# Nanobody swaps against a bacterial class II aminoacyl-tRNA synthetase domain protein

Target, a bacterial protein containing an aminoacyl-tRNA synthetase class II family domain: MKTLEISLPKINSNIPRLKFSEALEILRNEYSKTELEGDLDPEGEKLICKYAKEKLGSEFLFLTHYPRRKRPMYTMPCGEEETHSFDLLFRGLEITTGGQRIHNYAMLLENIRYKGLSPENYEGYTNTFKYGMPPHGGLAIGLERLTAQLLGLANVRETSLFPRDRTRLIP

Starting nanobody binder, numbered sequentially along its chain: QVQLVESGGGLVQPGGRLRLSCAASGFIDNIIMMQWYRQSPGTERELVAAIMVKSGTTDYGDSVKGRFTISRDNAKTTVYLEMNSLKPEDTATYYCSADRGFRQYWGRGTQVTVSS

The predicted pose of the binder on its target:
């Protein structure tokens, strides 16, 4: 019977943050990793977490400001090409995704068009924003993924626990 | 968390038909929208079709309206793209995607080639 090898994480109250664009620059400069298309591949995630552990002293890392083209149409834009969205990485694996949802009607219609969609087809969702919608956001924590990563397990199914997505979903 | 597998691509003559399938597995509850995108070498991915999971509302890119139909099999969590009247300019890699929470998930794609 194989004994699990477990290395417990050092928990830091100030988890480091990098913008996605900064992470790409680090990957290019420190690891000669190029040619990423607005998201990290598994190697990129492992390397940027290695950077965070060795240079920033943390096994946790927030990557923020993901590209607008790579997030759902309801994700709040930040400038022309980025979003108010993030991933939390732990030991080379994304364990949390979150962000702010668009709450402004005109901005929502523009972002639907930006994603190549036709705003008139989504009136069931967009009409609620005509009458005012408070700022809102959320995150989802993949507890099974976190537990599996802590235990070094190859299969997330072995750790079957969940936090449900707390993001308000459109009807 | 969501895995998407496309199938049904291939070589077809102009005017022909193909049906693409996208099977979703993993943590598939609370998927809000599923889409088909396509990309030719040297171009950006473009939206082909989208479907809202709960309402069934569909949407199409201008270049495929009237020729392509997106649909969903509620019993098997599969999304289809019925492609009719295919043209050489429809030649591309077709990708399935799904929106869940703050993440958009992607399949590996299936090749469609429309050629004489």
């Amino acid at each position: 019977m194989k004994t699990l090898e477990i290395s417990l994480p050092k928990i830091n109250s100030n988890i480091p943050r990098l913008k996605f664009s900064e992470a790409l620059e680090i990957l290019r400069n420190e690891y000669s990793k190029t040619e990423l298309e607005g998201d990290l591949d598994p190697e990129g995630e492992k390397l940027i977490c290695k950077y965070a552990k060795e240079k920033l002293g943390s096994e946790f890392l927030f990557l923020t400001h993901y590209p607008r083209r790579k997030r759902p149409m309801y994700t709040m834009p930040c400038g022309e090409e980025e979003t108010h969205s993030f991933d939390l990485l732990f030991r080379g694996l994304e364990i949390t995704t979150g962000g702010q949802r668009i709450h402004n009607y005109a901005m929502l219609l523009e972002n639907i068009r930006y994603k190549g969609l036709s705003p008139e087809n989504y009136e069931g969702y967009t009409n609620t924003f005509k009458y005012g919608m408070p700022p809102h956001g959320g995150l989802a924590i993949g507890l099974e993924r976190l537990t599996a990563q802590l235990l070094g397990l190859a299969n997330v199914r072995e750790t079957s626990l969940f936090p449900r997505d707390r993001t308000r979903l459109i009807p | 968390q969501v895995q998407l597998v496309e199938s049904g691509g291939g070589l077809v003559q102009p005017g022909g038909r193909l049906r693409l399938s996208c099977a979703a597995s993993g943590f598939i509850d609370n998927i809000i929208m599923m889409q088909w995108y396509r990309q030719s070498p040297g171009t950006e991915r473009e939206l082909v079709a989208a479907i809202m999971v709960k309402s069934g509302t569909t949407d199409y890119g201008d270049s495929v309206k009237g020729r392509f139909t997106i649909s969903r099999d509620n019993a098997k969590t599969t999304v289809y793209l019925e492609m009719n009247s295919l043209k050489p300019e429809d030649t591309a890699t077709y990708y399935c995607s799904a929106d869940r929470g703050f993440r958009q998930y992607w399949g590996r794609g299936t090749q469609v080639t429309v050629s004489s």

All structures and binding effects described here are computed, and none has been measured.

## Round 1

The starting design serves as the template, the best design so far. Binder swap p.Asp59Ile replaces a CDR2 aspartate that lies against target Leu117 and hydrogen-bonds to Ser118, Asn121 and Tyr122. Computed binding is about level, and the template stays.

Isoleucine cannot form those bonds but rests on Asn121 and Tyr122. The pose shifts, and new interactions, including a salt bridge from binder Arg100 to target Glu94, may offset the loss.

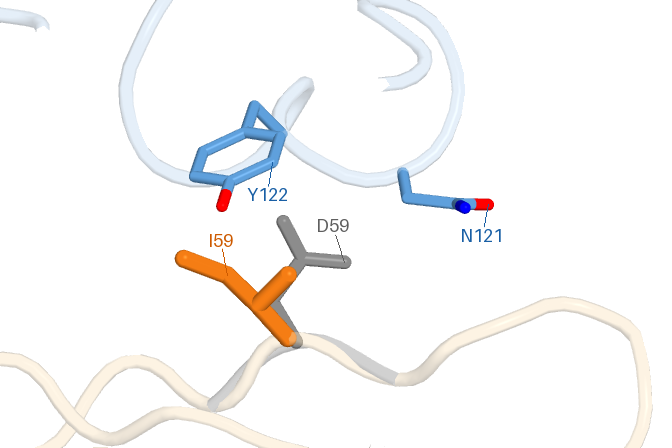
The p.Asp59Ile swap beside target Asn121 and Tyr122, with the old binder laid onto the new pose (old side chain gray, new orange, target residues blue). In every panel, a dashed line is a polar contact in that particular model; the description keeps to bonds found in a majority of the models.

## Round 2

This round combines p.Asp29Asn, at a CDR1 position without stable target contact, and p.Thr57Tyr, where the CDR2 threonine touches target Asn121. The variant scores far below the template and is dropped.

It cannot be placed reliably on the target. The large ring may not fit near Asn121, but this round alone cannot separate the swaps.

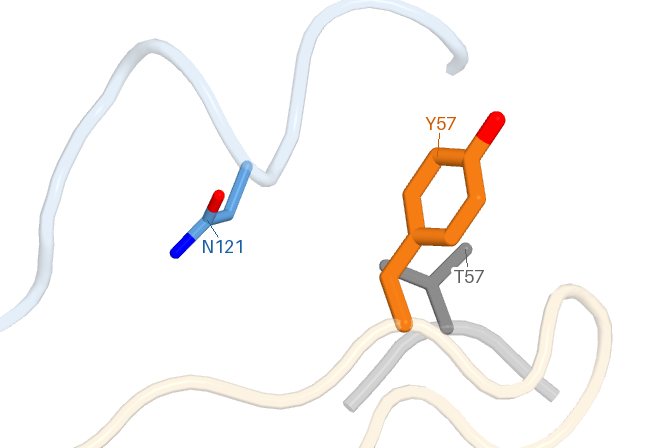
The p.Thr57Tyr swap with target Asn121.

## Round 3

Here p.Asp29Asn is tested alone, removing a charge from a binder residue with no lasting hold on the target. The predicted effect is neutral, so Asp29 remains.

Asparagine makes no stable contact either. Its harmlessness here points to Tyr57 as the likely difficulty in round 2.

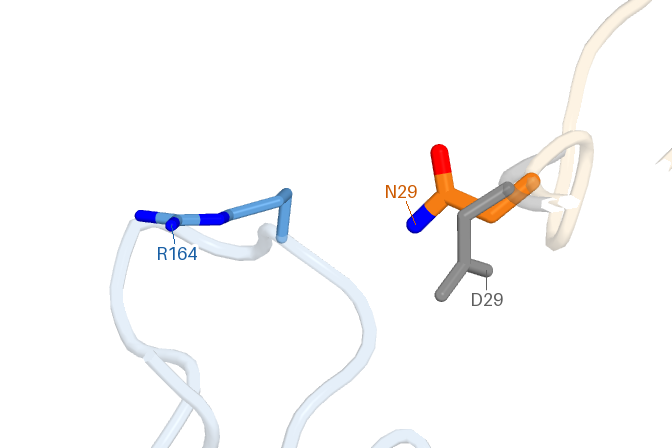
The p.Asp29Asn swap with target Arg164.

## Round 4

Neighboring CDR3 residues change through p.Arg103Lys and p.Gln104Met. The arginine forms a salt bridge with target Glu94, and the glutamine hydrogen-bonds to target Lys115. Computed binding goes up, and both swaps enter the template.

Lys103 keeps the salt bridge and also fits against Glu94 and Thr97. Met104 gives up the Lys115 bond to lie along target Lys70, Arg71 and Pro72, whose hydrocarbon portions can accommodate a flexible nonpolar chain. Closer packing plausibly explains the gain, though neither swap can be credited individually.

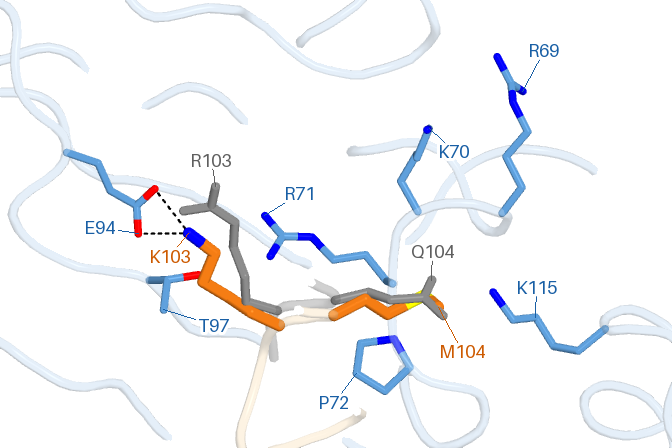
The p.Arg103Lys and p.Gln104Met swaps with target Lys70, Arg71, Pro72, Glu94, Thr97 and Lys115.

## Round 5

In CDR1, p.Ile32Glu puts an acid in place of an isoleucine that rests on target Tyr74. The swap is expected to help and is carried forward.

Glu32 still touches Tyr74 and adds a salt bridge to target Arg101. Glutamate probably suits this spot because its methylene groups can lean on the ring while its carboxylate reaches the positive charge.

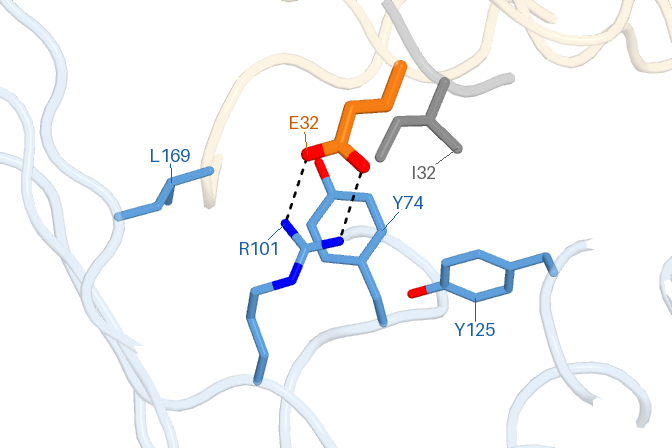
The p.Ile32Glu swap with target Tyr74 and Arg101.

## Round 6

The next pair is p.Glu32Leu and p.Thr57Lys. Binder Glu32 engages target Tyr74 and Arg101, while Thr57 sits against target Asn121 and Tyr122. The predicted effect is strongly negative, and neither swap is kept.

Leu32 retains Tyr74 but cannot pair with Arg101, and Lys57 only grazes Asn121. Binder Met52 and Asp59 also lose packing against target Tyr125 and Tyr122, respectively. The missing salt bridge and looser CDR2 may both contribute.

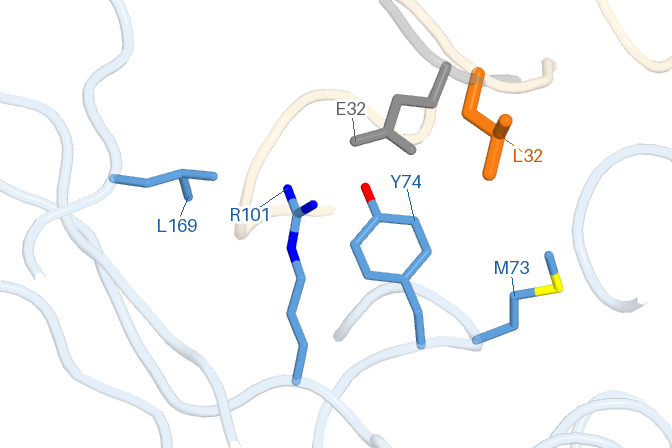
The p.Glu32Leu swap with target Tyr74 and Arg101.

## Round 7

With p.Asp59Thr, a short neutral side chain replaces the binder aspartate bonded to target Ser118, Asn121 and Tyr122. Computed binding goes down sharply, so the template is unchanged.

Thr59 still touches Leu117, Asn121 and Tyr122 and hydrogen-bonds to Asn121, but the bonds to Tyr122 and to the side chain and backbone of Ser118 disappear. A hydroxyl apparently cannot stand in for the carboxylate, and this time no new contacts compensate.

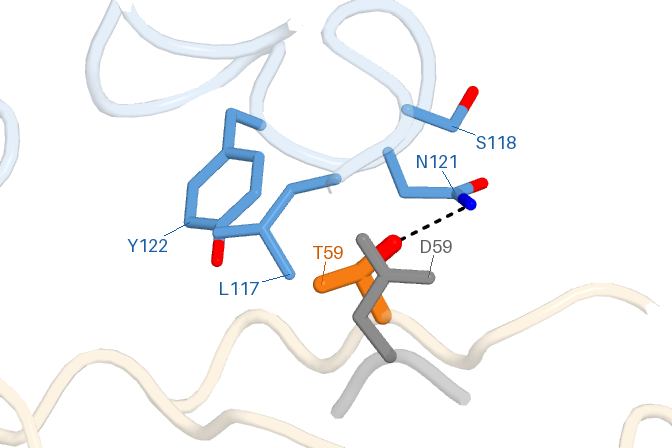
The p.Asp59Thr swap with target Leu117, Ser118, Asn121 and Tyr122.

## Round 8

Swap p.Asp59Leu offers a similarly shaped but nonpolar residue in place of the aspartate that bonds to target Ser118, Asn121 and Tyr122. It scores below the template and is set aside.

The binder shifts, bringing Leu59 against target Met73 and Leu117. The backbone of binder Tyr60 bonds to that of Ser118, but Met33 and Met52 leave target Tyr122. The new arrangement seems not to repay the lost interactions.

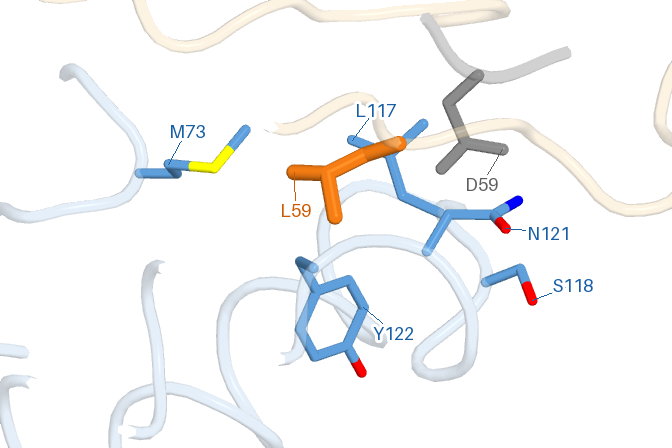
The p.Asp59Leu swap with target Met73, Leu117, Ser118, Asn121 and Tyr122.

## Round 9

A small branched residue is introduced by p.Asp59Val, again at the binder's polar link to target Ser118, Asn121 and Tyr122. The swap is expected to hurt, and Asp59 stays.

Val59 touches Asn121 and Tyr122 without hydrogen bonding, which probably accounts for the decline. The contacts do not explain why threonine fares worse still. The similar isoleucine was tolerated, but on an earlier template and with compensating contacts.

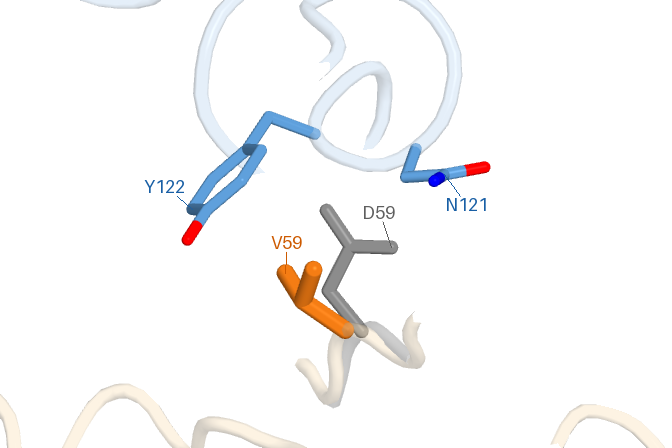
The p.Asp59Val swap beside target Asn121 and Tyr122, with the old binder laid onto the new pose.

## Round 10

In CDR3, p.Phe102Trp enlarges a ring that nestles against target Thr75, Gly98, Gly99, Gln100, Arg101 and Gly138. The residue's backbone also hydrogen-bonds to target Arg71. Computed binding goes down, and phenylalanine is retained.

Trp102 preserves the backbone bond and reaches Thr97, Gly137 and Leu139, but loses Thr75 and Gln100. Glycines let a ring lie close to the target backbone, and this surface may match phenylalanine's dimensions better than tryptophan's.

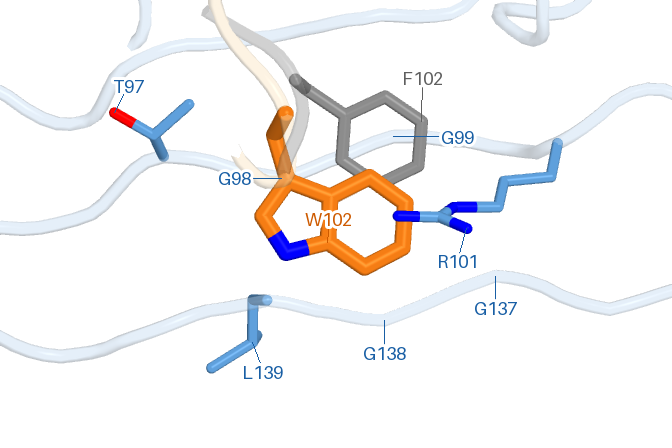
The p.Phe102Trp swap with target Thr97, Gly98, Gly99, Arg101, Gly137, Gly138 and Leu139.

## Round 11

Swap p.Phe102Asp exchanges the same binder ring, seated on the glycine-rich target surface beside Arg101, for a small acid. The predicted effect is negative, and the swap is discarded.

Asp102 keeps the backbone bond to target Arg71, but its packing shrinks to Gly98. It forms a salt bridge with Arg101 while binder Glu32 loses its own. The likely cost is giving up the ring's broad contact for a charge pair the template already supplies.

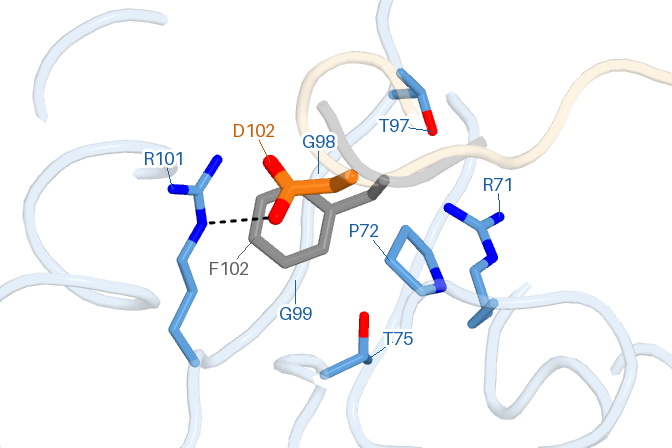
The p.Phe102Asp swap with target Arg71, Thr75, Gly98, Gly99 and Arg101.

## Round 12

In CDR2, p.Thr58Val replaces a hydroxyl with a methyl group on a residue that only brushes target Asn121. The variant scores level with the template and is not adopted.

Valine is equally peripheral, suggesting that the hydroxyl contributes little to the interface.

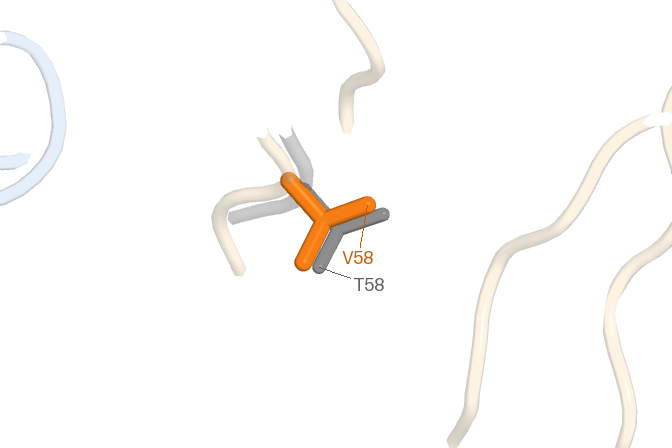
The p.Thr58Val swap, with no target residue near enough to draw.

## Round 13

This round joins p.Met33Gln and p.Ser55Asn. Met33 in CDR1 lies against target Met73 and Tyr122, whereas Ser55 in CDR2 has no consistent target contact. The variant scores above the template and replaces it.

Gln33 hydrogen-bonds to Tyr122, while binder Asp59 stops doing so, and binder Met52 picks up the contact with Met73. Asn55 just skims target Gly124 and Tyr125. An amide is a reasonable partner for a tyrosine hydroxyl, but the two swaps are never tested apart, so the source of the gain is uncertain.

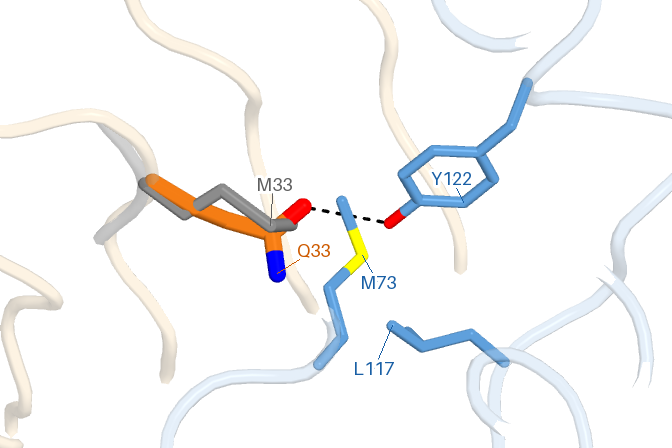
The p.Met33Gln swap with target Met73, Leu117 and Tyr122.

## Round 14

Swap p.Thr58Lys places a long, positive side chain where the binder threonine makes only glancing contact with target Asn121. Computed binding hardly moves, and Thr58 stays.

Lysine likewise only grazes Asn121, although binder Asp59 now packs against that residue. Together with round 12, this suggests that position 58 is too peripheral for its chemistry to matter much.

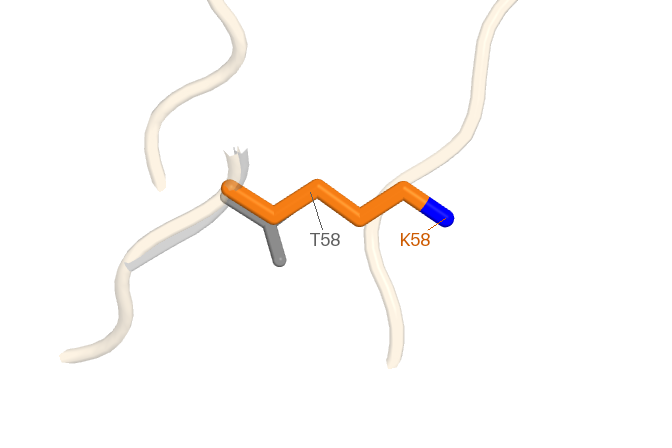
The p.Thr58Lys swap, with no target residue near enough to draw.

## Round 15

An aromatic ring arrives with p.Asp59Tyr. In the current template, the aspartate hydrogen-bonds to target Ser118 and Asn121 and lies against Leu117 and Tyr122. The swap is expected to hurt substantially and is rejected.

No dependable binding pose emerges, so new contacts cannot be assigned. Tyrosine may be too bulky here, in addition to lacking the carboxylate.

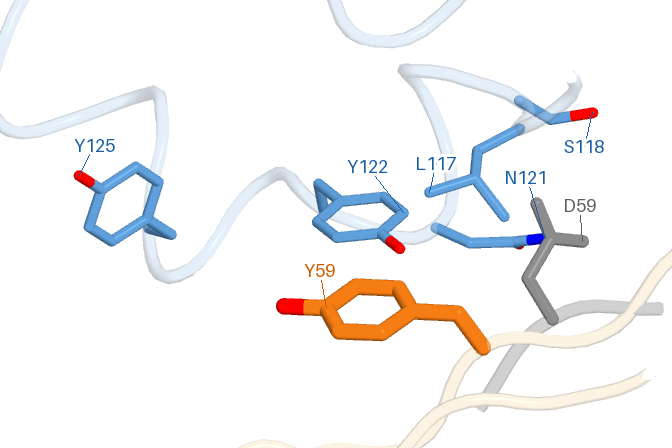
The p.Asp59Tyr swap with target Leu117, Ser118, Asn121, Tyr122 and Tyr125.

## Round 16

In CDR3, p.Asp99Asn neutralizes a residue that rests on target Pro72 and Tyr74. The variant scores below the template, which keeps its aspartate.

Asn99 touches the same residues, so the contacts leave the result unexplained. The charge might support the loop's shape or complement nearby basic target residues.

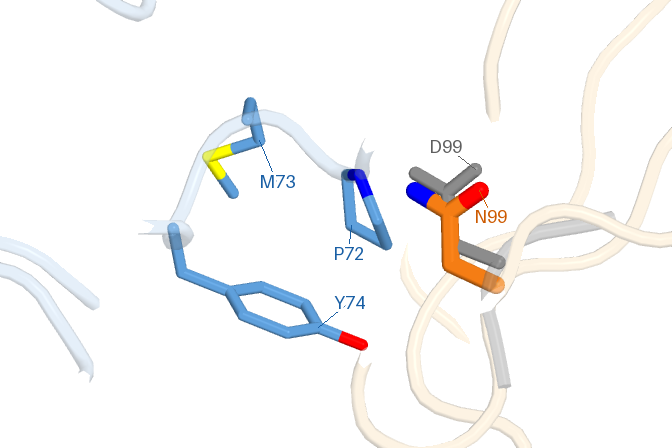
The p.Asp99Asn swap with target Pro72, Met73 and Tyr74.

## Round 17

Swaps p.Glu32Ile and p.Lys103Arg restore starting residues. Binder Glu32 touches target Tyr74 and pairs with Arg101. In this template, Lys103 touches target Thr97 and forms salt bridges with Asp39, Asp87 and Glu94, despite the nearby positive Arg71. Computed binding goes down, and both reversions are dropped.

Ile32 keeps only Tyr74, while Arg103 retains Thr97 and Glu94 but loses Asp39 and Asp87. Lysine's compact charged tip may fit this acidic cluster better. However, round 5 already favors glutamate at 32, so that reversion alone could explain the decline.

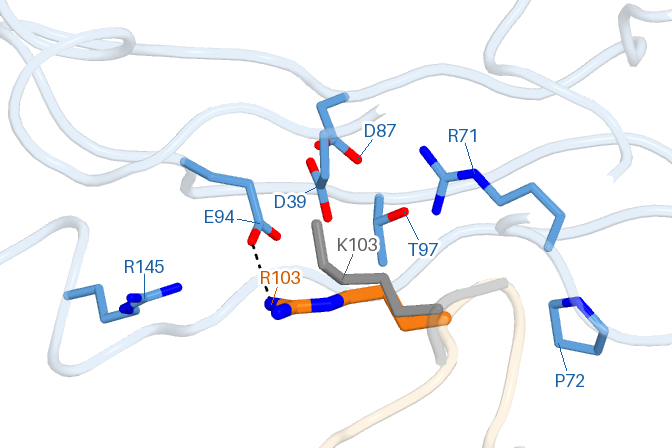
The p.Lys103Arg swap with target Asp39, Arg71, Asp87, Glu94 and Thr97.

## Round 18

Here p.Asp59Leu accompanies p.Phe102Tyr. Binder Asp59 hydrogen-bonds to target Ser118 and Asn121, and Phe102 covers the target surface around Gly98, Gly99 and Gly138. The predicted effect is severely negative, and the template stands.

The complex has no trustworthy pose. Leu59 was already unfavorable alone on an earlier template. The added hydroxyl at 102 may compound the problem, but it is not tested separately.

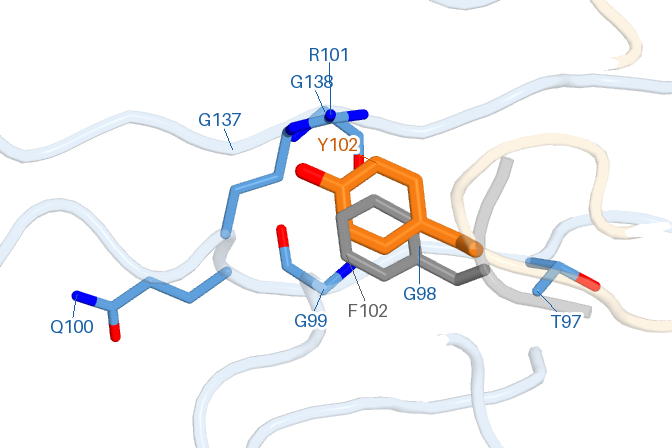
The p.Phe102Tyr swap near target Gly98, Gly99, Gln100, Arg101 and Gly138, with the variant laid onto the earlier design's pose.

## Final design and what the predictions favor

The best design is the template from round 13, carrying p.Ile32Glu, p.Met33Gln, p.Ser55Asn, p.Arg103Lys and p.Gln104Met. It scores far above the starting design, and its interface is predicted with confidence.

Final binder sequence: QVQLVESGGGLVQPGGRLRLSCAASGFIDNIEQMQWYRQSPGTERELVAAIMVKNGTTDYGDSVKGRFTISRDNAKTTVYLEMNSLKPEDTATYYCSADRGFKMYWGRGTQVTVSS

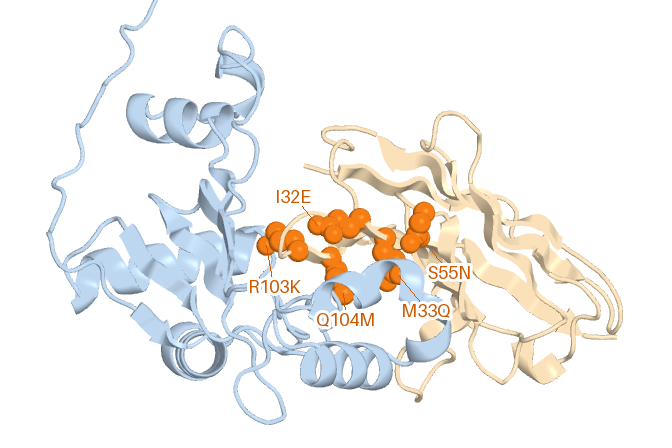
The final complex, with the target pale blue, the binder pale orange and side chains that differ from the start as orange spheres.

In CDR3, the predictions favor phenylalanine at 102 on the target's glycine-rich surface and aspartate at 99 beside target Pro72 and Tyr74. The backbones of binder Gly101 and Phe102 bond to target Tyr74 and Arg71, respectively. Lys103, facing target Asp39, Asp87 and Glu94, and Met104, along target Lys70 to Pro72, are favored as a pair.

In CDR1, they favor glutamate at 32, which combines packing on target Tyr74 with a salt bridge to Arg101. Gln33 supplies a hydrogen bond to target Tyr122, though its benefit is seen only alongside Asn55. In CDR2, they favor a carboxylate at 59 for target Ser118 and Asn121, since no replacement scores higher and most score lower. Binder Met52 and framework Leu47 add nonpolar contact around target Tyr122 and Leu117, but remain untested.

The predictions argue against a larger ring or a small acid at binder position 102, neutralizing Asp99, and trading the charge at 32 or 59 for nonpolar bulk. Long or bulky residues at 57 are suspect, although they appear only in paired swaps. The changes tried at 29 and 58 make little computed difference.